# A minibinder for a bacterial cytidine deaminase

The target was a bacterial cytidine deaminase with this sequence: MSGRPDWDTYFIQLAEAVKQRSPDFTKVGAVMVSQKDHRIIACGYNGLPQGISDDIDWNDRDLVHSMVIHAEANCILYANSKFENTTMYISKSPCTKCIKLIAAAQIRKIVYKEPYKDIELVKRLCDIFKIELVQFCN

The starting minibinder had this sequence: SDENIITMVMPDKKGKQNIFRLILRRVDGVVTGELIPETDPSEEIAEDARQIAALLLEFFKNQ

In silico complex, binder last:
């Protein structure tokens, strides 16, 4: 009688597994999934861009926040794909800067687990950009 | 299509972007995965990538 596991459960759990290797204290993982066939296009986590010296001070939170590429941006930049009909599964809600990038990439659905900074403005931006924003609840 | 190519973006703490392409194929019911680094990852990152790839492979088997 039990049905198949819910797709959102699968992909959020994968995003949470992916985040565990982020070098940041604030760990975020993302998984990009085709709505047409539920195939995974890309996954990734937040981290430094290429070319940074080995010895940054991860405790300097202002510097790190200025340097770190978010999980969602890493997926978009490197997947080299069109994202029409794609759902982004992400362990923490995107920041307002990333929402603009997500909109430009034509992603129209985001499923997140943990709300993060500025969530109320993020909701408003998603309404304006016609992005469906859904919190995953266990 | 019986092929799924997944991009995995796994930056390390030394500011190196580790990019992997995971190629999942189903041929005559047999599922295989080939994990191809686009960079020169450390063994630690390569092992992490193999663990994530195993999860992705298992998901592909069940589709």
């Amino acid at each position: 009688m039990s049905g198949r596991p819910d797709w959102d459960t699968y992909f959020i759990q994968l995003a949470e597994a992916v985040k565990q290797r982020s070098p940041d204290f604030t760990k975020v993982g993302a998984v990009m999934v085709s709505q047409k066939d539920h195939r995974i296009i890309a996954c990734g986590y937040n981290g430094l861009p290429q070319g940074i010296s080995d010895d940054i001070d991860w405790n300097d939170r202002d510097l790190v926040h200025s340097m770190v590429i978010h999980a969602e941006a890493n997926c978009i930049l490197y997947a080299n794909s069109k994202f029409e009909n794609t759902t982004m599964y992400i362990s923490k809600s995107p920041c307002t800067k990333c929402i603009k990038l997500i909109a430009a990439a034509q992603i129209r659905k985001i499923v997140y687990k943990e709300p993060y900074k500025d969530i109320e403005l993020v909701k408003r931006l998603c309404d304006i950009f016609k992005i469906e924003l859904v919190q995953f609840c266990n | 299509s019986d092929e799924n190519i997944i991009t995995m973006v796994m930056p390390d703490k030394k500011g190196k972007q580790n990019i992997f392409r995971l190629i999942l194929r189903r041929v005559d019911g047999v599922v295989t995965g080939e994990l191809i680094p686009e960079t020169d990852p450390s063994e630690e990152i390569a092992e992490d990538a193999r663990q994530i790839a195993a999860l992705l492979l298992e998901f592909f088997k069940n589709q």

Every structure and binding outcome described here was predicted by computation, not measured.

## The binder's helix and second strand

The first trial put lysine in place of the binder's Asp48 and glutamate in place of its Leu56. Predicted affinity fell sharply, and the starting design remained the running best. On the binder's helix, Asp48 had formed a salt bridge with target Arg21, and Leu56 had rested against target Leu14. The variant could not be placed reliably on the target. Lysine may have repelled the arginine, and glutamate may have buried a charge beside the leucine, but their effects could not be separated.

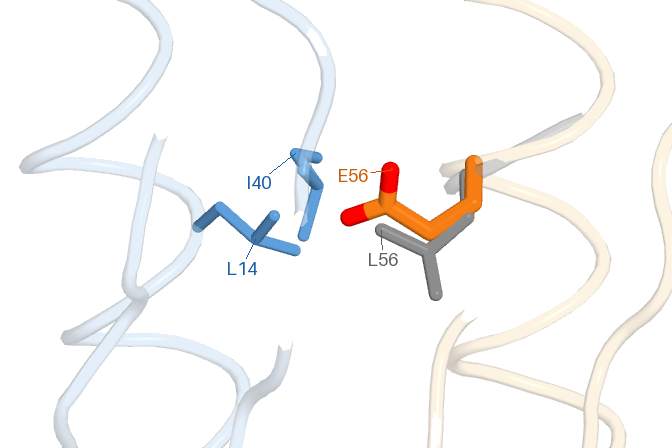
Glutamate (orange) in place of Leu56 (gray), laid onto the earlier design's pose, with target Leu14 and Ile40 (blue). Dashes in these pictures mark polar contacts in a single prediction; the text goes by what most predictions agree on, which may be fewer bonds.

Valine in place of Lys16, on the binder's second strand, left predicted affinity about the same. Neither side chain touched the target consistently, which probably explained the tolerance. A backbone hydrogen bond between binder Gly15 and target Gly51 disappeared, and the replacement was not kept.

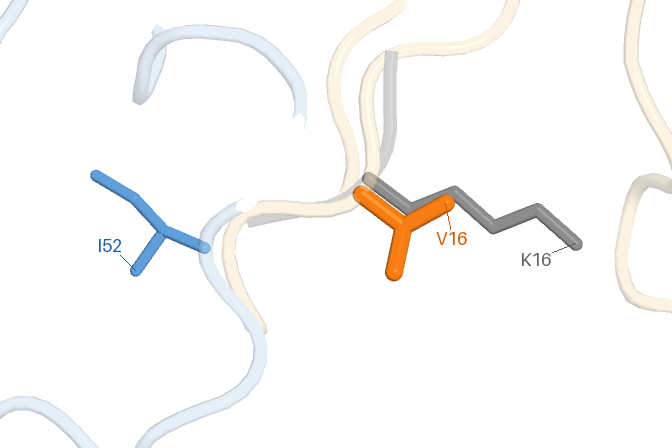
Valine in place of Lys16, with target Ile52.

Leucine in place of Ile19, on the same strand, was neutral in the calculation and was set aside. Both isomers lay against target Tyr78, whose ring seemed to accept either hydrocarbon shape. The binder's Arg21 lost its hydrogen bond to that tyrosine's backbone at no evident cost.

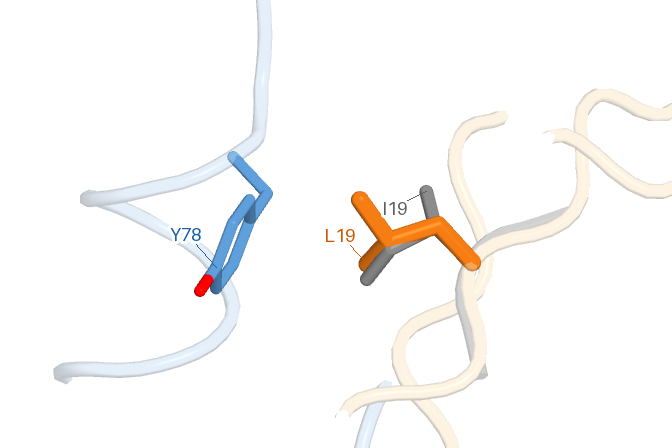
Leucine in place of Ile19, with target Tyr78.

## The loop between the strands

With serine in place of the binder's Lys13, predicted affinity held steady, so lysine stayed. Lysine had touched target Pro23, whereas serine lay against target Asp54 and formed a backbone hydrogen bond with it. Binder Gly15 and Gln17 also gained hydrogen bonds to target Gln50. Such bonds may have done little more than replace bonds to water.

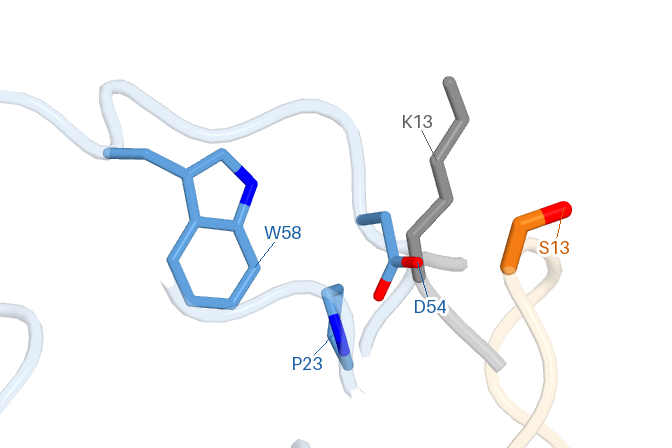
Serine in place of Lys13, with target Pro23, Asp54 and Trp58.

## The hydrophobic face of the helix

The next trial combined phenylalanine in place of Asp2, on the binder's first strand, with threonine in place of Leu55, on its helix. The predicted loss was large, and both were discarded. Asp2 had only grazed target Arg39, while Leu55 had packed against target Leu14. No dependable model of the complex emerged. A smaller, polar threonine may have covered Leu14 poorly, although neither replacement was tested alone.

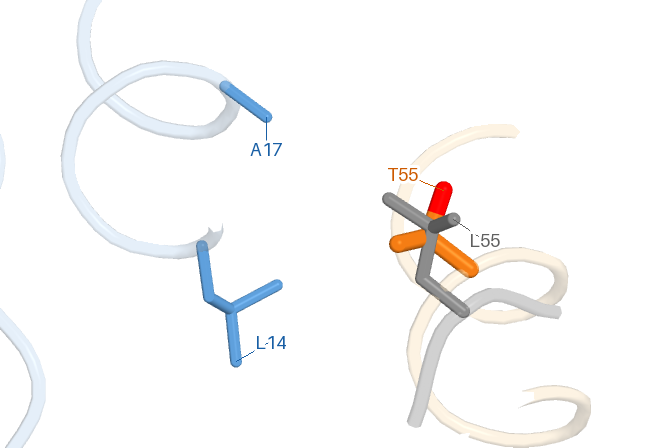
Threonine in place of Leu55, with target Leu14 and Ala17.

Valine in place of Phe59, together with leucine in place of Phe60, was strongly disfavored by the calculation and was dropped. The binder's Phe59 had nestled among target Trp7, Tyr10, Phe11 and Ile40, while its Phe60 had brushed target Arg39. The variant's position on the target was uncertain. Removing neighboring aromatic rings could have disturbed either the interface or the binder's own core.

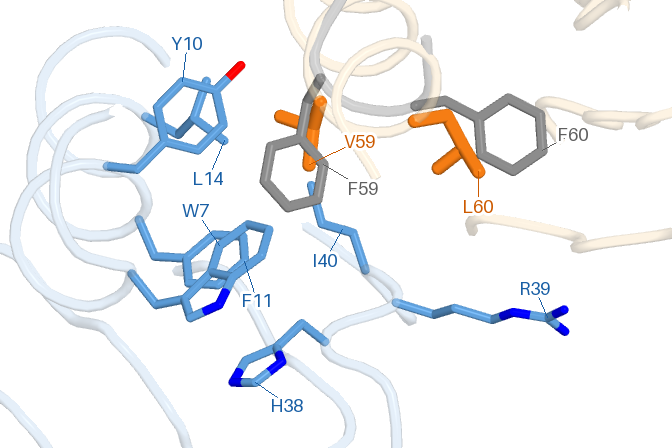
Valine in place of Phe59 and leucine in place of Phe60, with target Trp7, Tyr10, Phe11, Arg39 and Ile40.

Phenylalanine in place of the binder's Leu55 was expected to reduce affinity, so leucine was retained. Both residues met target Leu14, and a close approach of like charges, binder Arg26 and target Arg39, even disappeared. The contacts did not explain the result, though the rigid ring may have fitted less well.

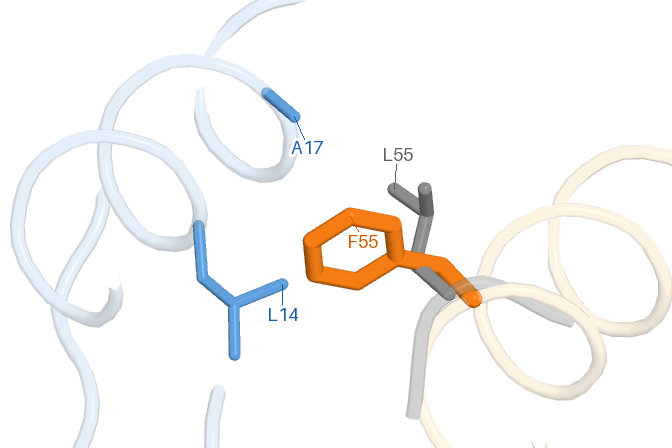
Phenylalanine in place of Leu55, with target Leu14 and Ala17.

## Around target Tyr78 and Arg39

Glutamate in place of the binder's Arg21, on the second strand, had no clear predicted effect and was not adopted. The arginine's hydrogen bond to the backbone of target Tyr78 gave way to a glancing contact with target Asn80, while binder Gln17 gained a hydrogen bond to target Gln50. Tolerance of a charge reversal suggested that this position contributed little.

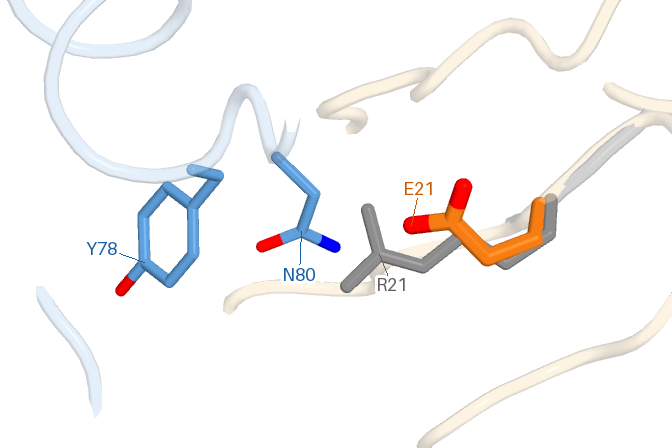
Glutamate in place of binder Arg21, with target Tyr78 and Asn80.

Tyrosine in place of Phe60, on the binder's helix, left predicted affinity level and the running best unchanged. Either ring only skimmed target Arg39, and the added hydroxyl found no partner on the target. Binder Gln17 again bonded to target Gln50, and binder Arg26 was no longer close to Arg39.

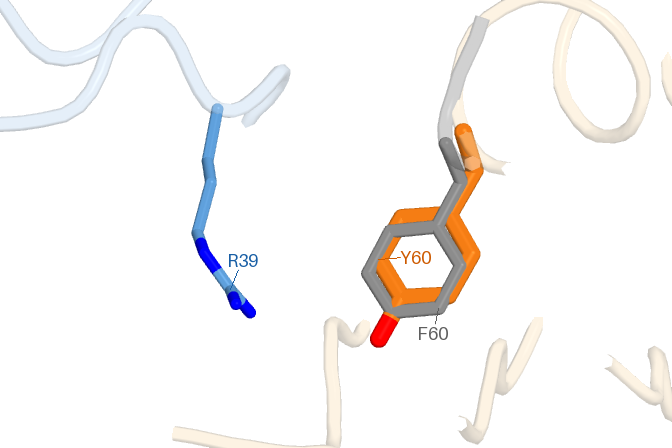
Tyrosine in place of Phe60, with target Arg39.

The calculation was indifferent to tryptophan in place of Gln63, the binder's last residue, and it was not kept. Glutamine had hydrogen-bonded to the backbones of target Asp37 and His38. Tryptophan preserved the Asp37 bond and lay against target Trp7, Asp37 and Arg39. Binder Leu55, however, lost contact with target Leu14, perhaps offsetting the new packing.

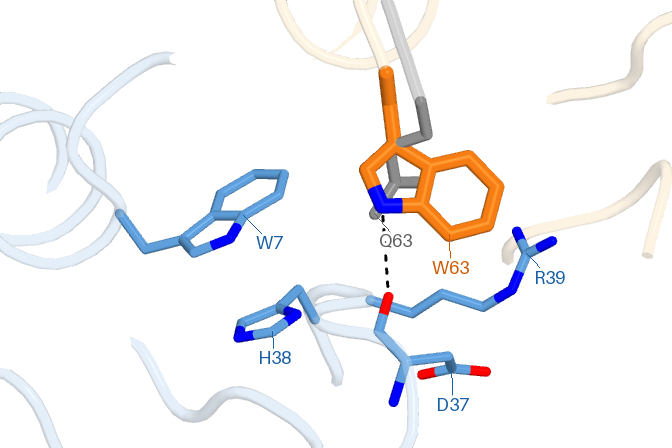
Tryptophan in place of Gln63, with target Trp7, Asp37, His38 and Arg39.

Phenylalanine in place of Ile19 and methionine in place of Arg21, both on the binder's second strand, brought a large predicted loss and were rejected. Both original residues had contacted target Tyr78, and the variant had no trustworthy bound arrangement. Since position 21 had tolerated glutamate, crowding by the new ring was a plausible cause, but this trial did not isolate it.

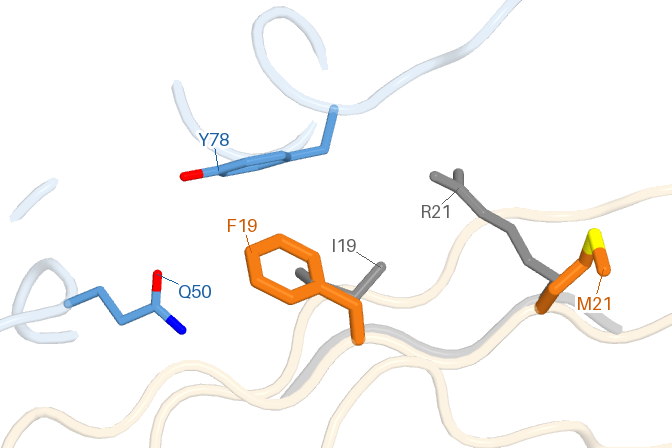
Phenylalanine in place of Ile19 and methionine in place of binder Arg21, with target Gln50 and Tyr78.

## Along the helix to the C-terminus

With methionine in place of the binder's Leu56, predicted affinity rose, and this variant became the running best. Leucine had contacted target Leu14, and methionine kept that contact while also reaching target Ile40 and Cys43. Its longer, flexible side chain probably filled the hydrophobic space more completely. The bond from binder Gln17 to target Gln50 appeared too, but it had also accompanied neutral trials.

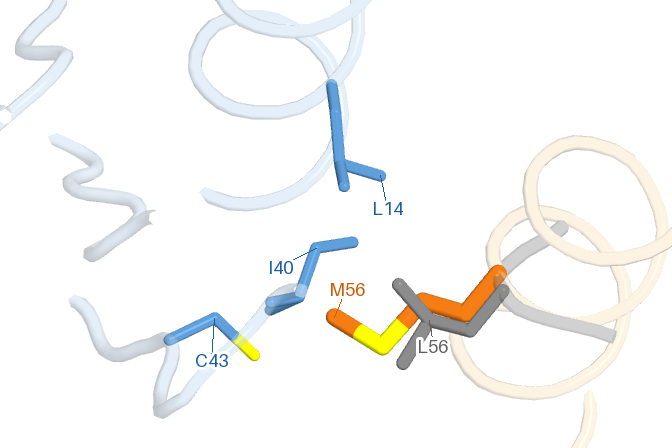
Methionine in place of Leu56, with target Leu14, Ile40 and Cys43.

On this new background, glutamine in place of Asn62, at the end of the binder's helix, made little difference to predicted affinity and was not carried forward. Both residues bonded to target Arg4 through their backbone, an interaction that needed no particular side chain. Binder Gln63 lost its hydrogen bond to target His38.

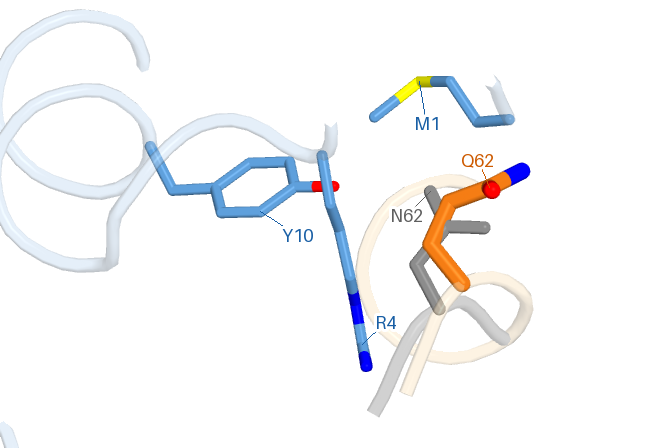
Glutamine in place of Asn62, with target Met1, Arg4 and Tyr10.

Valine in place of Ile45, early in the binder's helix, had a negative predicted effect, so isoleucine stayed. Isoleucine had just reached target Tyr45, whereas the shorter valine made no lasting contact with the target. Either that light touch mattered, or the extra carbon helped support the binder's own fold.

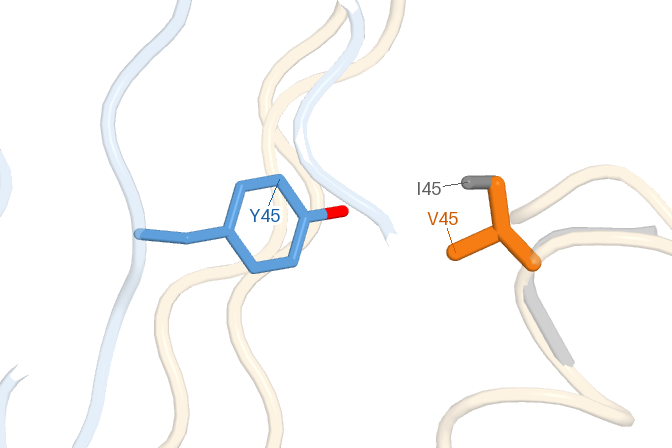
Valine in place of Ile45, with target Tyr45.

Glutamine in place of Asn62 was then paired with leucine in place of Gln63. The result was a predicted gain, and both joined Met56 in the running best. Binder position 62 kept its backbone bond to target Arg4. Leu63 leaned on target Trp7, as Gln63 had in the preceding design, but lacked the hydrogen bond to target His38. Because Gln62 alone had been neutral, the gain likely came from leucine or the combination, perhaps because a nonpolar side chain better suited the tryptophan ring.

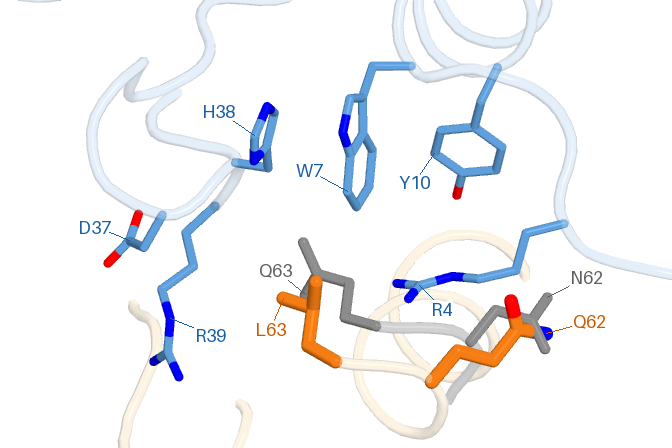
Glutamine in place of Asn62 and leucine in place of Gln63, with target Arg4, Trp7 and His38.

## The target's aromatic side chains

Threonine in place of the binder's Ile19 was disfavored by the calculation and left the running best as it was. Threonine still touched target Tyr78, but binder Thr7, on the first strand, lost contact with target Ala79. As leucine had been tolerated here, the tyrosine seemed to prefer a larger aliphatic partner to a small polar one.

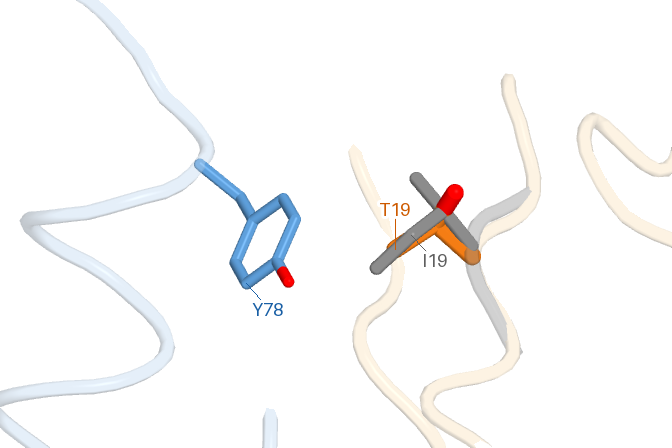
Threonine in place of Ile19, with target Tyr78.

Valine in place of the binder's Phe59, this time with Phe60 intact, had a positive predicted effect and entered the running best. Phenylalanine had been lying against target Trp7, Tyr10 and Phe11. Valine met target Phe11 and Ile40, while binder Leu63 gained contacts with target His38 and Arg39, suggesting that the smaller residue let the helix end settle closer. The earlier predicted loss with Val59 might therefore have reflected the accompanying Leu60, or the absence of the replacements adopted since.

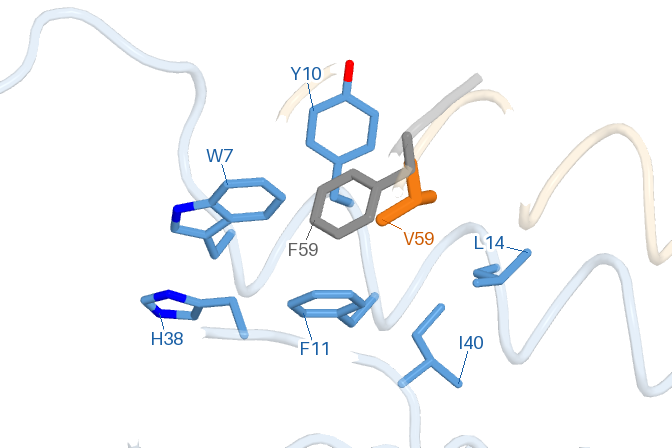
Valine in place of Phe59, with target Trp7, Tyr10, Phe11, His38 and Ile40.

## The whole interface

The best design overall carried Met56, Val59, Gln62 and Leu63, and showed a large predicted gain over the start. Its sequence was: SDENIITMVMPDKKGKQNIFRLILRRVDGVVTGELIPETDPSEEIAEDARQIAALMLEVFKQL

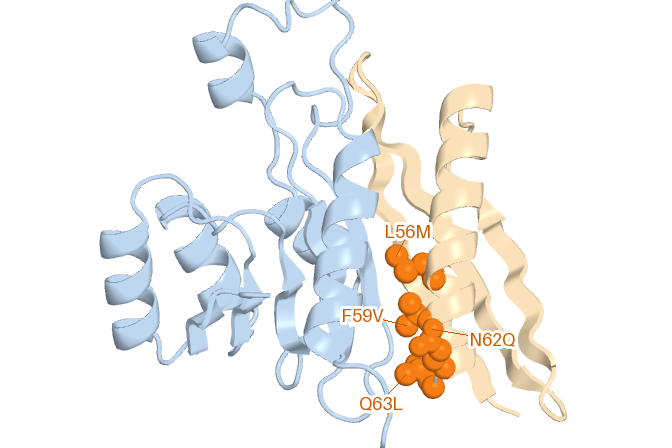
The final complex, with the target pale blue, the binder pale orange and side chains that differ from the start as orange spheres.

In the confidently modelled final complex, the binder's first strand paired with target Ile41 and Cys43 through the backbones of its Thr7 and Val9, and its Gln17 bonded to target Gln50 and Asn74. These binder positions were never varied, so their side-chain preferences remained untested.

Elsewhere on the binder, the predictions favored nonpolar side chains of suitable size: flexible methionine at 56 for target Ile40 and Cys43, compact valine at 59 for target Phe11 (with Phe60 retained), and leucine at 63, alongside Gln62, for target Trp7. They also favored keeping leucine at 55 against target Leu14, isoleucine at 45, and isoleucine or leucine at 19 against target Tyr78. An acidic residue at 48, facing target Arg21, appeared worth preserving, although it was changed only in a pair.

The predictions argued against phenylalanine at 55, valine at 45 and threonine at 19. Paired trials cautioned, less conclusively, against polarity or charge beside target Leu14, a ring at 19 and loss of the ring at 60. Extra hydrogen bonds around the loop between the strands offered no predicted advantage.